Q: The target is a DUF1652 domain-containing protein from Pseudomonas, possibly just one domain of it: MFLSALELRNIIESSFLPKRCQCTLTPELSMTIKVYSDRETDHLDLIKTGIDAKHLNGCREINELITELREDMQKRADVQPLHPDRKAL

The starting nanobody, numbered sequentially along its chain, is: QVQLQESGGGLVQAGGSLRLSCAASGSLSSINELGWYRQAPGKLRELVAAITRSGSAAYADSVKGRFTISRDNAKNTVYLQMNSLKAEDTAVYYCNAERWTPDGTIEYWGQGTQVTVSS

Folding the sequences together gives this model.
Amino acid sequence: MFLSALELRNIIESSFLPKRCQCTLTPELSMTIKVYSDRETDHLDLIKTGIDAKHLNGCREINELITELREDMQKRADVQPLHPDRKAL
Amino acid sequence: QVQLQESGGGLVQAGGSLRLSCAASGSLSSINELGWYRQAPGKLRELVAAITRSGSAAYADSVKGRFTISRDNAKNTVYLQMNSLKAEDTAVYYCNAERWTPDGTIEYWGQGTQVTVSS
């Protein structure tokens, strides 16, 4: 199954509603995904980058990516850093 | 309408540090997000760090804990502090600015600055 760049972006971005998600592609098909907190803020929950979109050519691959992103967001929400100065990022 | 100029790249020994700077022409007040991307030869370009207008920052997993993005609005400048550098951090680093509009995102890019990390 082949998807246009617009179709791929629409699928990914809609998978995170109501959160705003921005999916961008370079001409070399390098994909970057940014997920922001809900509608009212510009707080950045997650970035995923350097994704080779040439391999996102089916529902399974796209679902695996979305699952990984959701898991990464959940890990950030569940874990409190123990680092005392909070300056390490 | 926004022009970006990177500086601070160079050759550094593994374990060392560099600070990249990106100076903007004009005000960053219309810019919703600033970021640093990198691209090594033969590799895909990747977003390394981003910081929003409100100051919320996020990082690629490969650089978390080593890199810090920050901005100085008075100087119209965004910074990337890179610590504990590794050979795999070798790349051209690009500054990026985004303006969000109802019709989409307008992007501005710098020309890039080379970072080379020697073993």

Every structure and outcome here is computed, and nothing is measured in a laboratory.

What happens with glycine in place of Arg53 and glutamate in place of Ser54, both in the binder's CDR2?

A: The modelled interaction gets much weaker, so the starting design remains the incumbent. Both original residues hydrogen-bond through their backbones to Asp42 in a target loop, as does the Ser54 side chain. The mutant has no reliable pose, so disruption of that grip is only an inference.

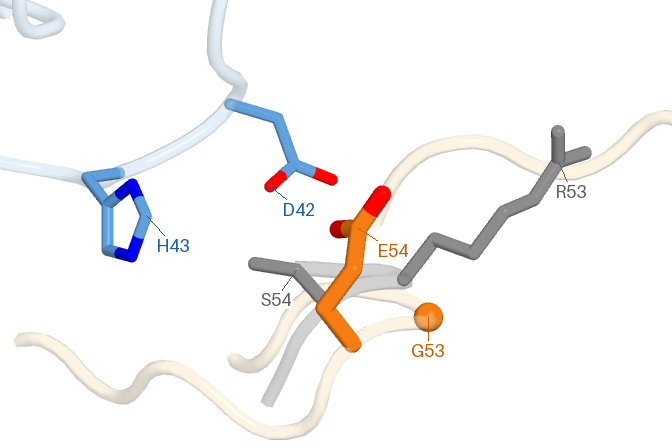
Glycine in place of Arg53 and glutamate in place of Ser54, overlaid on the earlier pose near target Asp42 and His43, with old side chains gray, new ones orange and target residues blue. These views use one predicted model apiece and draw its polar contacts as dashes; the text follows the consensus of the predictions, so the two can differ.

Q: What about aspartate in place of Thr52 and asparagine in place of Ser56, also in CDR2?

A: This mutant is predicted to bind worse and is dropped. Thr52 hydrogen-bonds to target Asp42, while Ser56 rests against target His43 and bonds to the backbone of target Leu44. No dependable pose emerges, but an aspartate beside Asp42 could plausibly replace attraction with repulsion.

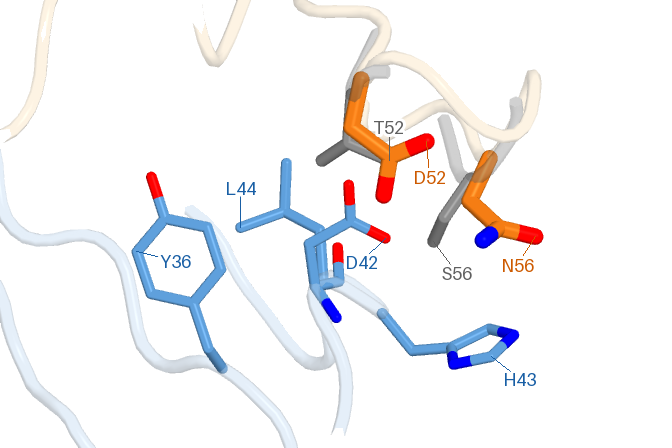
Aspartate in place of Thr52 and asparagine in place of Ser56, overlaid on the earlier pose near target Asp42, His43 and Leu44.

Q: And valine in place of Ala50 with tyrosine in place of Ser54?

A: Predicted affinity is lower, and the incumbent stays. In CDR2, Ala50 only grazes target Leu44, whereas Ser54 bonds to target Asp42. Both replacements add bulk, which may crowd this loop, though the mutant's placement is too uncertain to tell.

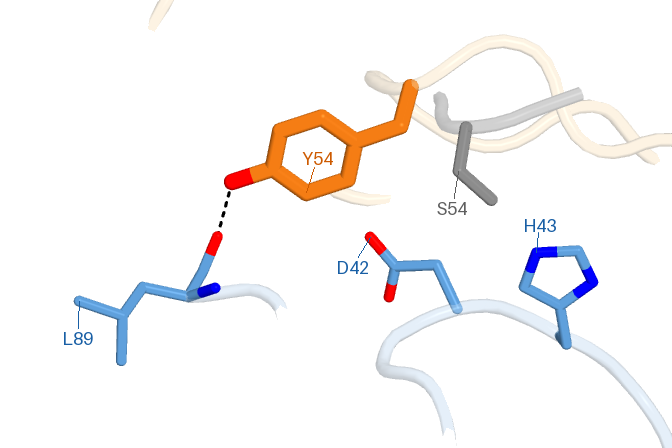
Tyrosine in place of Ser54, with target Asp42, His43 and Leu89.

Q: How does histidine in place of Ser54 fare with arginine in place of Ala58?

A: The modelled interface deteriorates sharply, and neither is kept. Ser54 again gives up the hydroxyl that bonds to target Asp42. Ala58, in CDR2, lies against target Leu44 and Ile47, and an arginine there might be repelled by the target's nearby Lys34. Without a trustworthy pose, that remains conjecture.

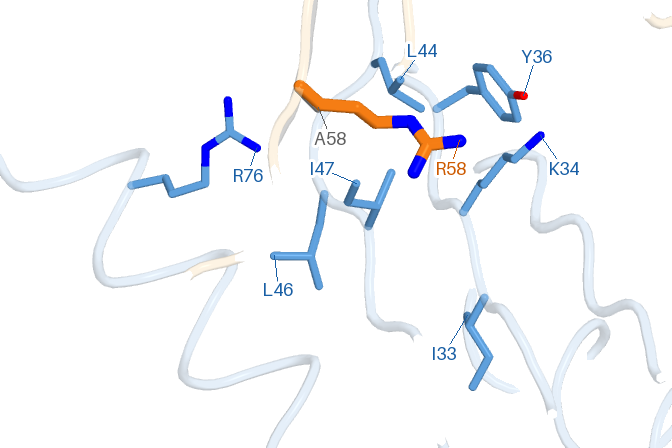
Arginine in place of Ala58, overlaid on the earlier pose near target Lys34, Tyr36, Leu44 and Ile47.

Q: What about glutamate in place of Ala58, with glutamine in place of Glu107 in CDR3?

A: The modelled interaction gets much stronger, and this mutant becomes the incumbent. Glu58 keeps contact with target Leu44 and forms a salt bridge with target Lys34. Gln107 settles against target Thr24, where Glu107 has no lasting partner. Pairing the lysine and shedding a charge may both help.

The pose also shifts, bringing binder Thr105 onto target Thr24 and Trp109 onto target Thr26. Binder Glu33 loses its hydrogen bond to Tyr36, Leu47 leaves Lys34, and Thr52 releases the Asp42 backbone.

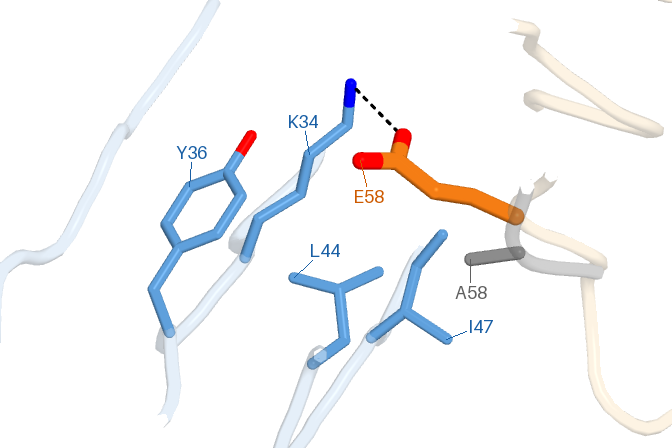
Glutamate in place of Ala58, with the old binder overlaid on the new pose, near target Lys34, Tyr36, Leu44 and Ile47.

Q: What follows from leucine in place of Glu33, in CDR1, and threonine in place of Ser56?

A: The pair is computed to be highly unfavorable and is discarded. Glu33 forms a salt bridge with target Lys34, which leucine cannot do, while Ser56 now only brushes target Asp42. The mutant has no reliable pose, but the missing bridge is the likelier cause.

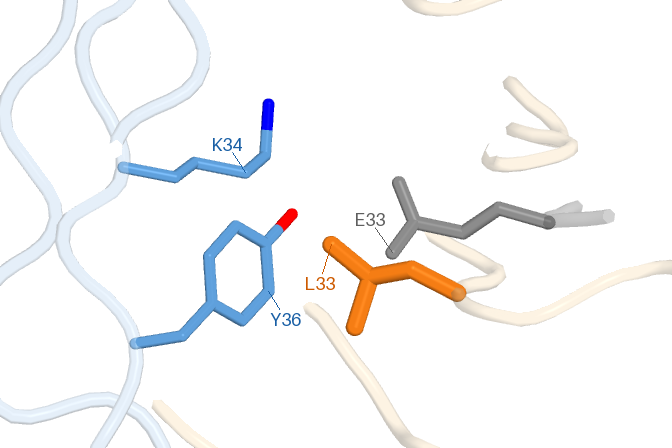
Leucine in place of Glu33, with target Lys34 and Tyr36.

Q: And glycine in place of Ser54 with valine in place of Thr105, in CDR3?

A: Predicted affinity is lower, leaving the incumbent unchanged. Gly54 loses the hydrogen bond to target Asp42. Val105 lies against target Gln22 and Thr24 but cannot hydrogen-bond to Gln22 as threonine does. Binder Tyr37 gains contact with target Thr26, while binder Leu47 loses its backbone bond to target Thr49. The lost polar contacts probably outweigh the added packing.

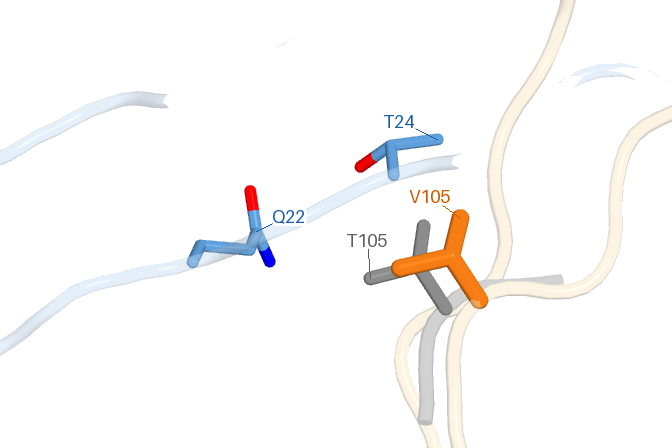
Valine in place of Thr105, with target Gln22 and Thr24.

Q: What about leucine in place of Glu98 and glutamate in place of Gln107, both in CDR3?

A: This mutant is predicted to bind far worse and is set aside. Glu98 sits at the fringe of target Gln22, Thr24 and Lys34, and Gln107 rests on Thr24. No credible pose results. Leucine may suit these polar surroundings poorly, and the restored charge at binder position 107 may also hurt.

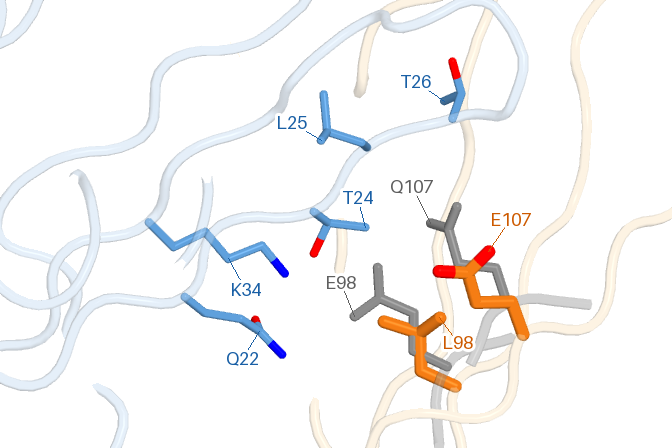
Leucine in place of Glu98 and glutamate in place of Gln107, overlaid on the earlier pose near target Gln22, Thr24 and Lys34.

Q: How does CDR3 respond to phenylalanine in place of Trp100 and asparagine in place of Thr101?

A: The modelled interface improves, and both mutations carry forward. Phe100 lies against target Gln22 just as tryptophan does, so the smaller ring seems sufficient. Asn101 bonds through its backbone to Arg9 on a target helix, whereas Thr101 has no steady partner, suggesting a better-placed loop.

Binder Tyr37 meets target Thr26, and binder Glu46 bonds to target Thr49 as Leu47 lets go of it. Binder Thr105 and Gln107 leave target Thr24.

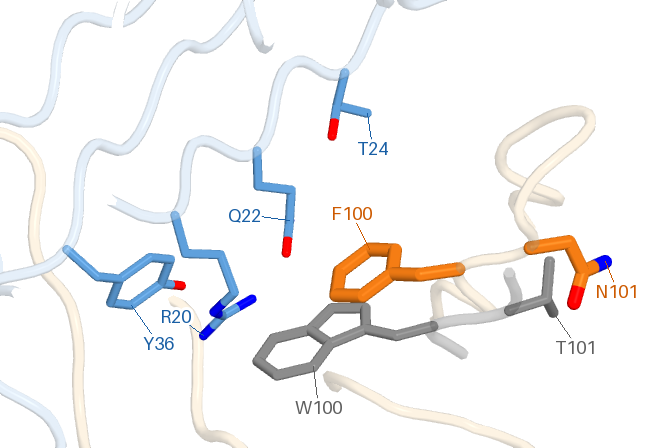
Phenylalanine in place of Trp100 and asparagine in place of Thr101, with target Arg20, Gln22, Thr24 and Tyr36.

Q: What about serine in place of Asn32, in CDR1, with threonine in place of Ser56?

A: Predicted affinity is higher, making this the incumbent. Neither residue at binder position 32 steadily touches the target, and Thr56 rests against and hydrogen-bonds to target Asp42 just as Ser56 now does. The contacts do not explain the gain. Threonine's acceptability here does point toward Leu33 as the trouble in their earlier pairing.

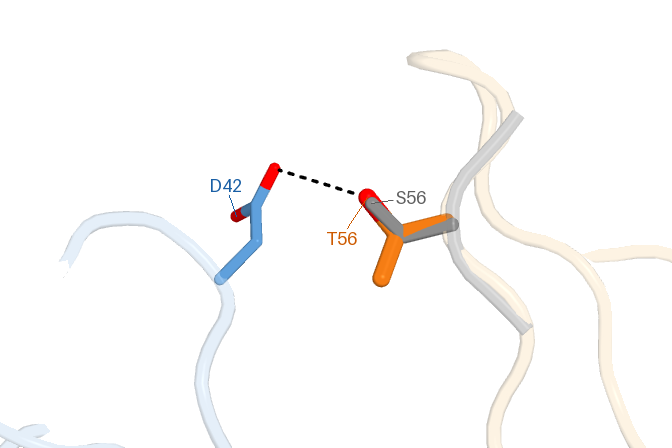
Threonine in place of Ser56, with target Asp42.

Q: And valine in place of Leu34, in CDR1, with asparagine in place of Glu98?

A: These are computed to be favorable, and both join the incumbent. Binder position 34 stays clear of the target, and Asn98 only skims target Thr24, like the glutamate. The gains appear elsewhere: binder Phe100 reaches Thr24, Gln107 hydrogen-bonds to the backbone of target Leu25, and Trp109 meets target Pro27. The shorter side chains may let CDR3 settle closer.

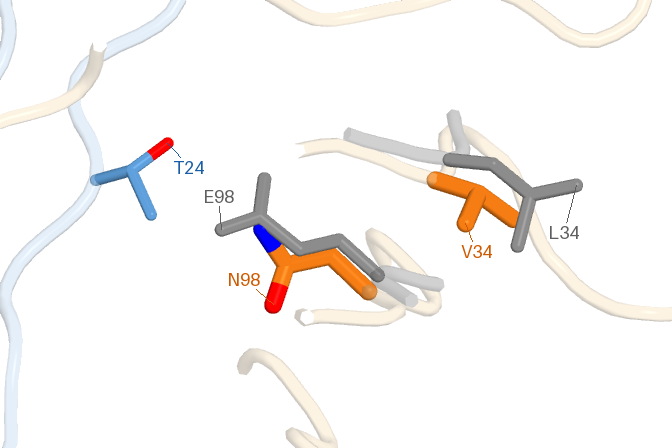
Valine in place of Leu34 and asparagine in place of Glu98, with target Thr24.

Q: What happens with arginine in place of Asn101 and leucine in place of Asp103, in CDR3?

A: Predicted affinity is about the same, so the incumbent stands. Arg101 keeps the bond to target Arg9, which uses the binder's backbone and so need not depend on asparagine. Leu103, like the aspartate, hardly reaches target Leu6. Binder Phe100 slips off target Thr24 with little apparent cost.

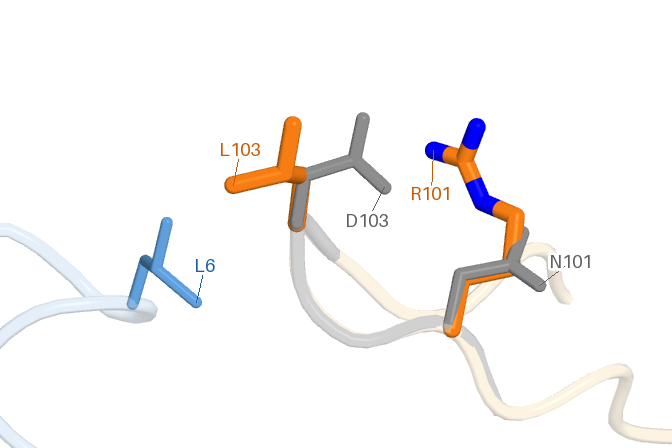
Arginine in place of Asn101 and leucine in place of Asp103, with target Leu6.

Q: What about glutamate in place of Asp103 and glutamate in place of Gln107?

A: The modelled interaction gets much weaker, and the mutant is dropped. Glu103 stays peripheral, near target Leu6 and Arg9. Glu107 loses the hydrogen bond to the target's Leu25 backbone, plausibly because glutamate lacks glutamine's donor group. Binder Glu58 also loses packing against target Lys34. New contacts from binder Glu46 and Leu47 to target Thr49, and from Pro102 to Arg9, do not compensate.

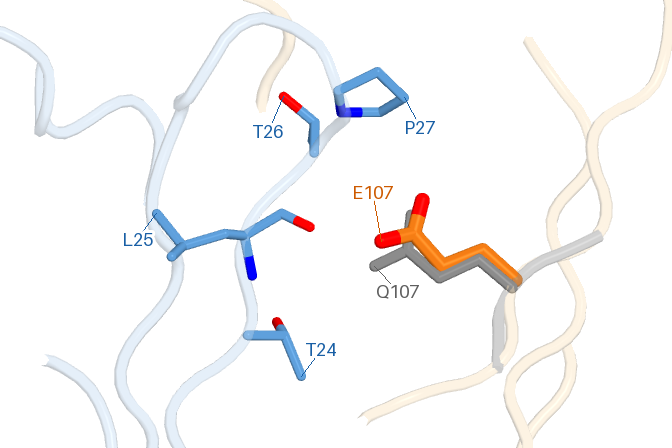
Glutamate in place of Gln107, with target Thr24, Leu25, Thr26 and Pro27.

Q: And phenylalanine in place of Tyr59, in CDR2, with tryptophan in place of Pro102, in CDR3?

A: The modelled interface is essentially unchanged, and neither is adopted. Old and new side chains alike remain marginal, position 59 near target Ile47 and position 102 near target Leu6 and Arg9. Binder Gly104 adds a backbone bond to Arg9 without evident benefit.

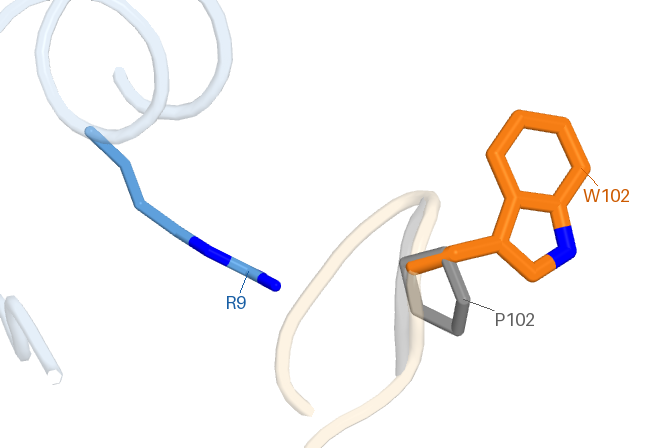
Tryptophan in place of Pro102, with target Arg9.

Q: How does tryptophan in place of Glu33 fare with glutamine in place of Asn98?

A: It is predicted to bind far worse, and the incumbent holds. No dependable pose emerges. Asn98 has only slight contact with target Thr24, so suspicion falls mainly on losing Glu33's salt bridge to target Lys34, though the longer glutamine could contribute.

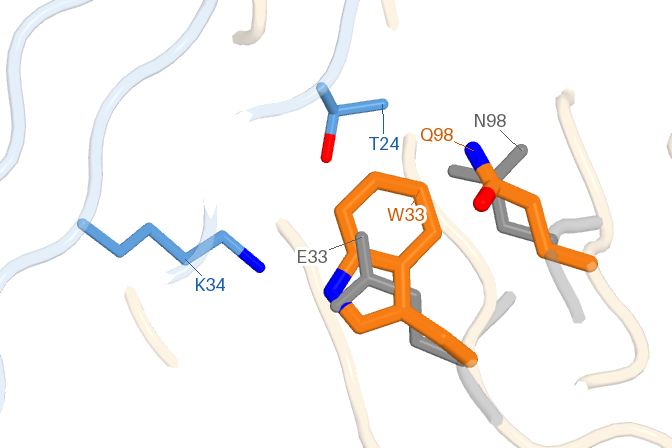
Tryptophan in place of Glu33 and glutamine in place of Asn98, overlaid on the earlier pose near target Thr24 and Lys34.

Q: What about aspartate in place of Glu33 and lysine in place of Ser54?

A: The modelled interface deteriorates greatly, so both are rejected. Aspartate keeps the charge but may be too short to reach target Lys34. Ser54 by now only grazes target Asp42, yet lysine might still disturb CDR2. The pose is too uncertain to separate these possibilities.

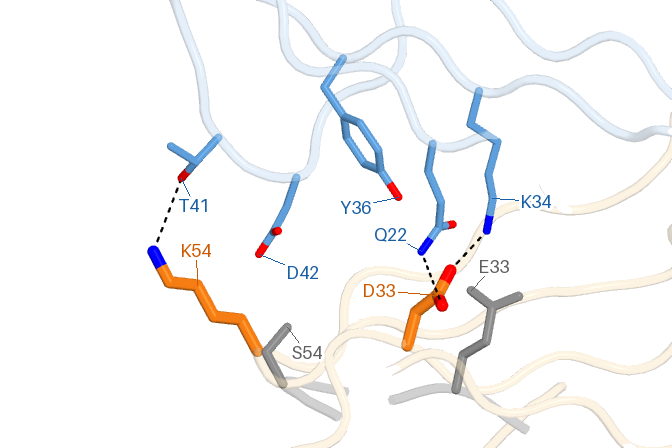
Aspartate in place of Glu33 and lysine in place of Ser54, with target Lys34, Tyr36, Thr41 and Asp42.

Q: And tyrosine in place of Glu33 with proline in place of Ser54?

A: Predicted affinity is much lower, and the incumbent remains. Tyrosine cannot form the salt bridge with target Lys34, and proline may distort the binder's backbone near target Asp42. Both are inferences, since the mutant lacks a reliable pose.

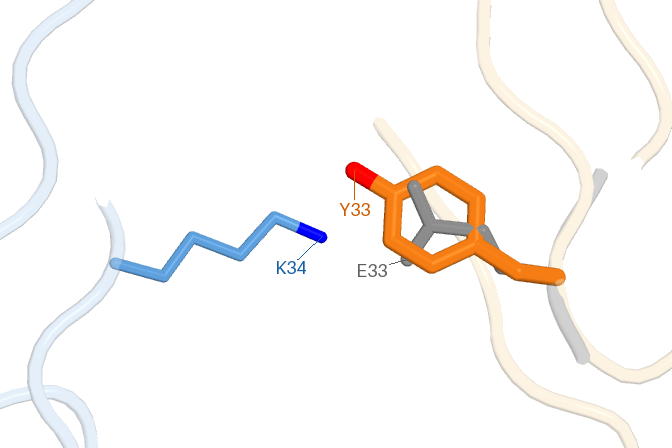
Tyrosine in place of Glu33, overlaid on the earlier pose near target Lys34.

Q: Which design is best overall?

A: The incumbent carrying Ser32, Val34, Thr56, Glu58, Asn98, Phe100, Asn101 and Gln107 has a confidently modelled interface and is predicted to bind far better than the start: QVQLQESGGGLVQAGGSLRLSCAASGSLSSISEVGWYRQAPGKLRELVAAITRSGTAEYADSVKGRFTISRDNAKNTVYLQMNSLKAEDTAVYYCNANRFNPDGTIQYWGQGTQVTVSS

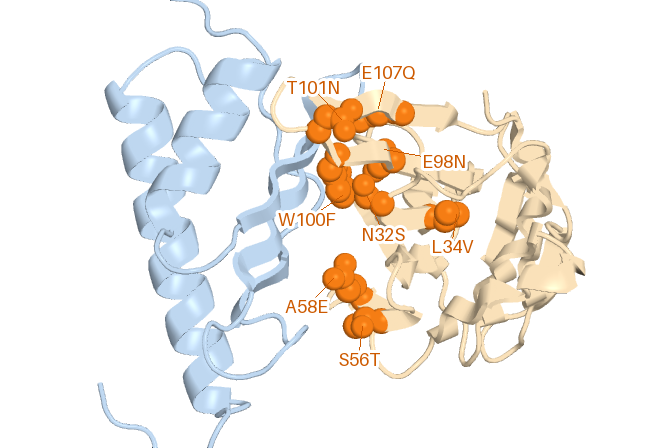
The whole final complex, with the target pale blue, the binder pale orange and side chains differing from the start as orange spheres.

Q: What does this target want from a binder?

A: The predictions favor glutamates at binder positions 33 and 58, both paired with target Lys34, with Glu58 also hydrogen-bonding to target Tyr36. Near target Asp42 they favor small hydroxyl-bearing residues: Thr52, Ser54 and Thr56. In CDR3, they favor a short polar residue at 98, an aromatic ring at 100 against target Gln22 and Thr24, a backbone bond from 101 to target Arg9, and glutamine at 107 for the target's Leu25 backbone.

The framework contributes too. Binder Tyr37, Leu44, Leu47 and Trp109 supply packing, while Arg45 and Asp61 form salt bridges with target Glu28 and Arg76, respectively.

The predictions argue against replacing Glu33, even with aspartate, replacing Ser54, or putting arginine at 58 or glutamate at 107. Extra hydrophobic bulk at 102 or 103 shows no benefit. Because every mutant carries paired mutations, these preferences are inferred from patterns, and no single mutation's effect is isolated.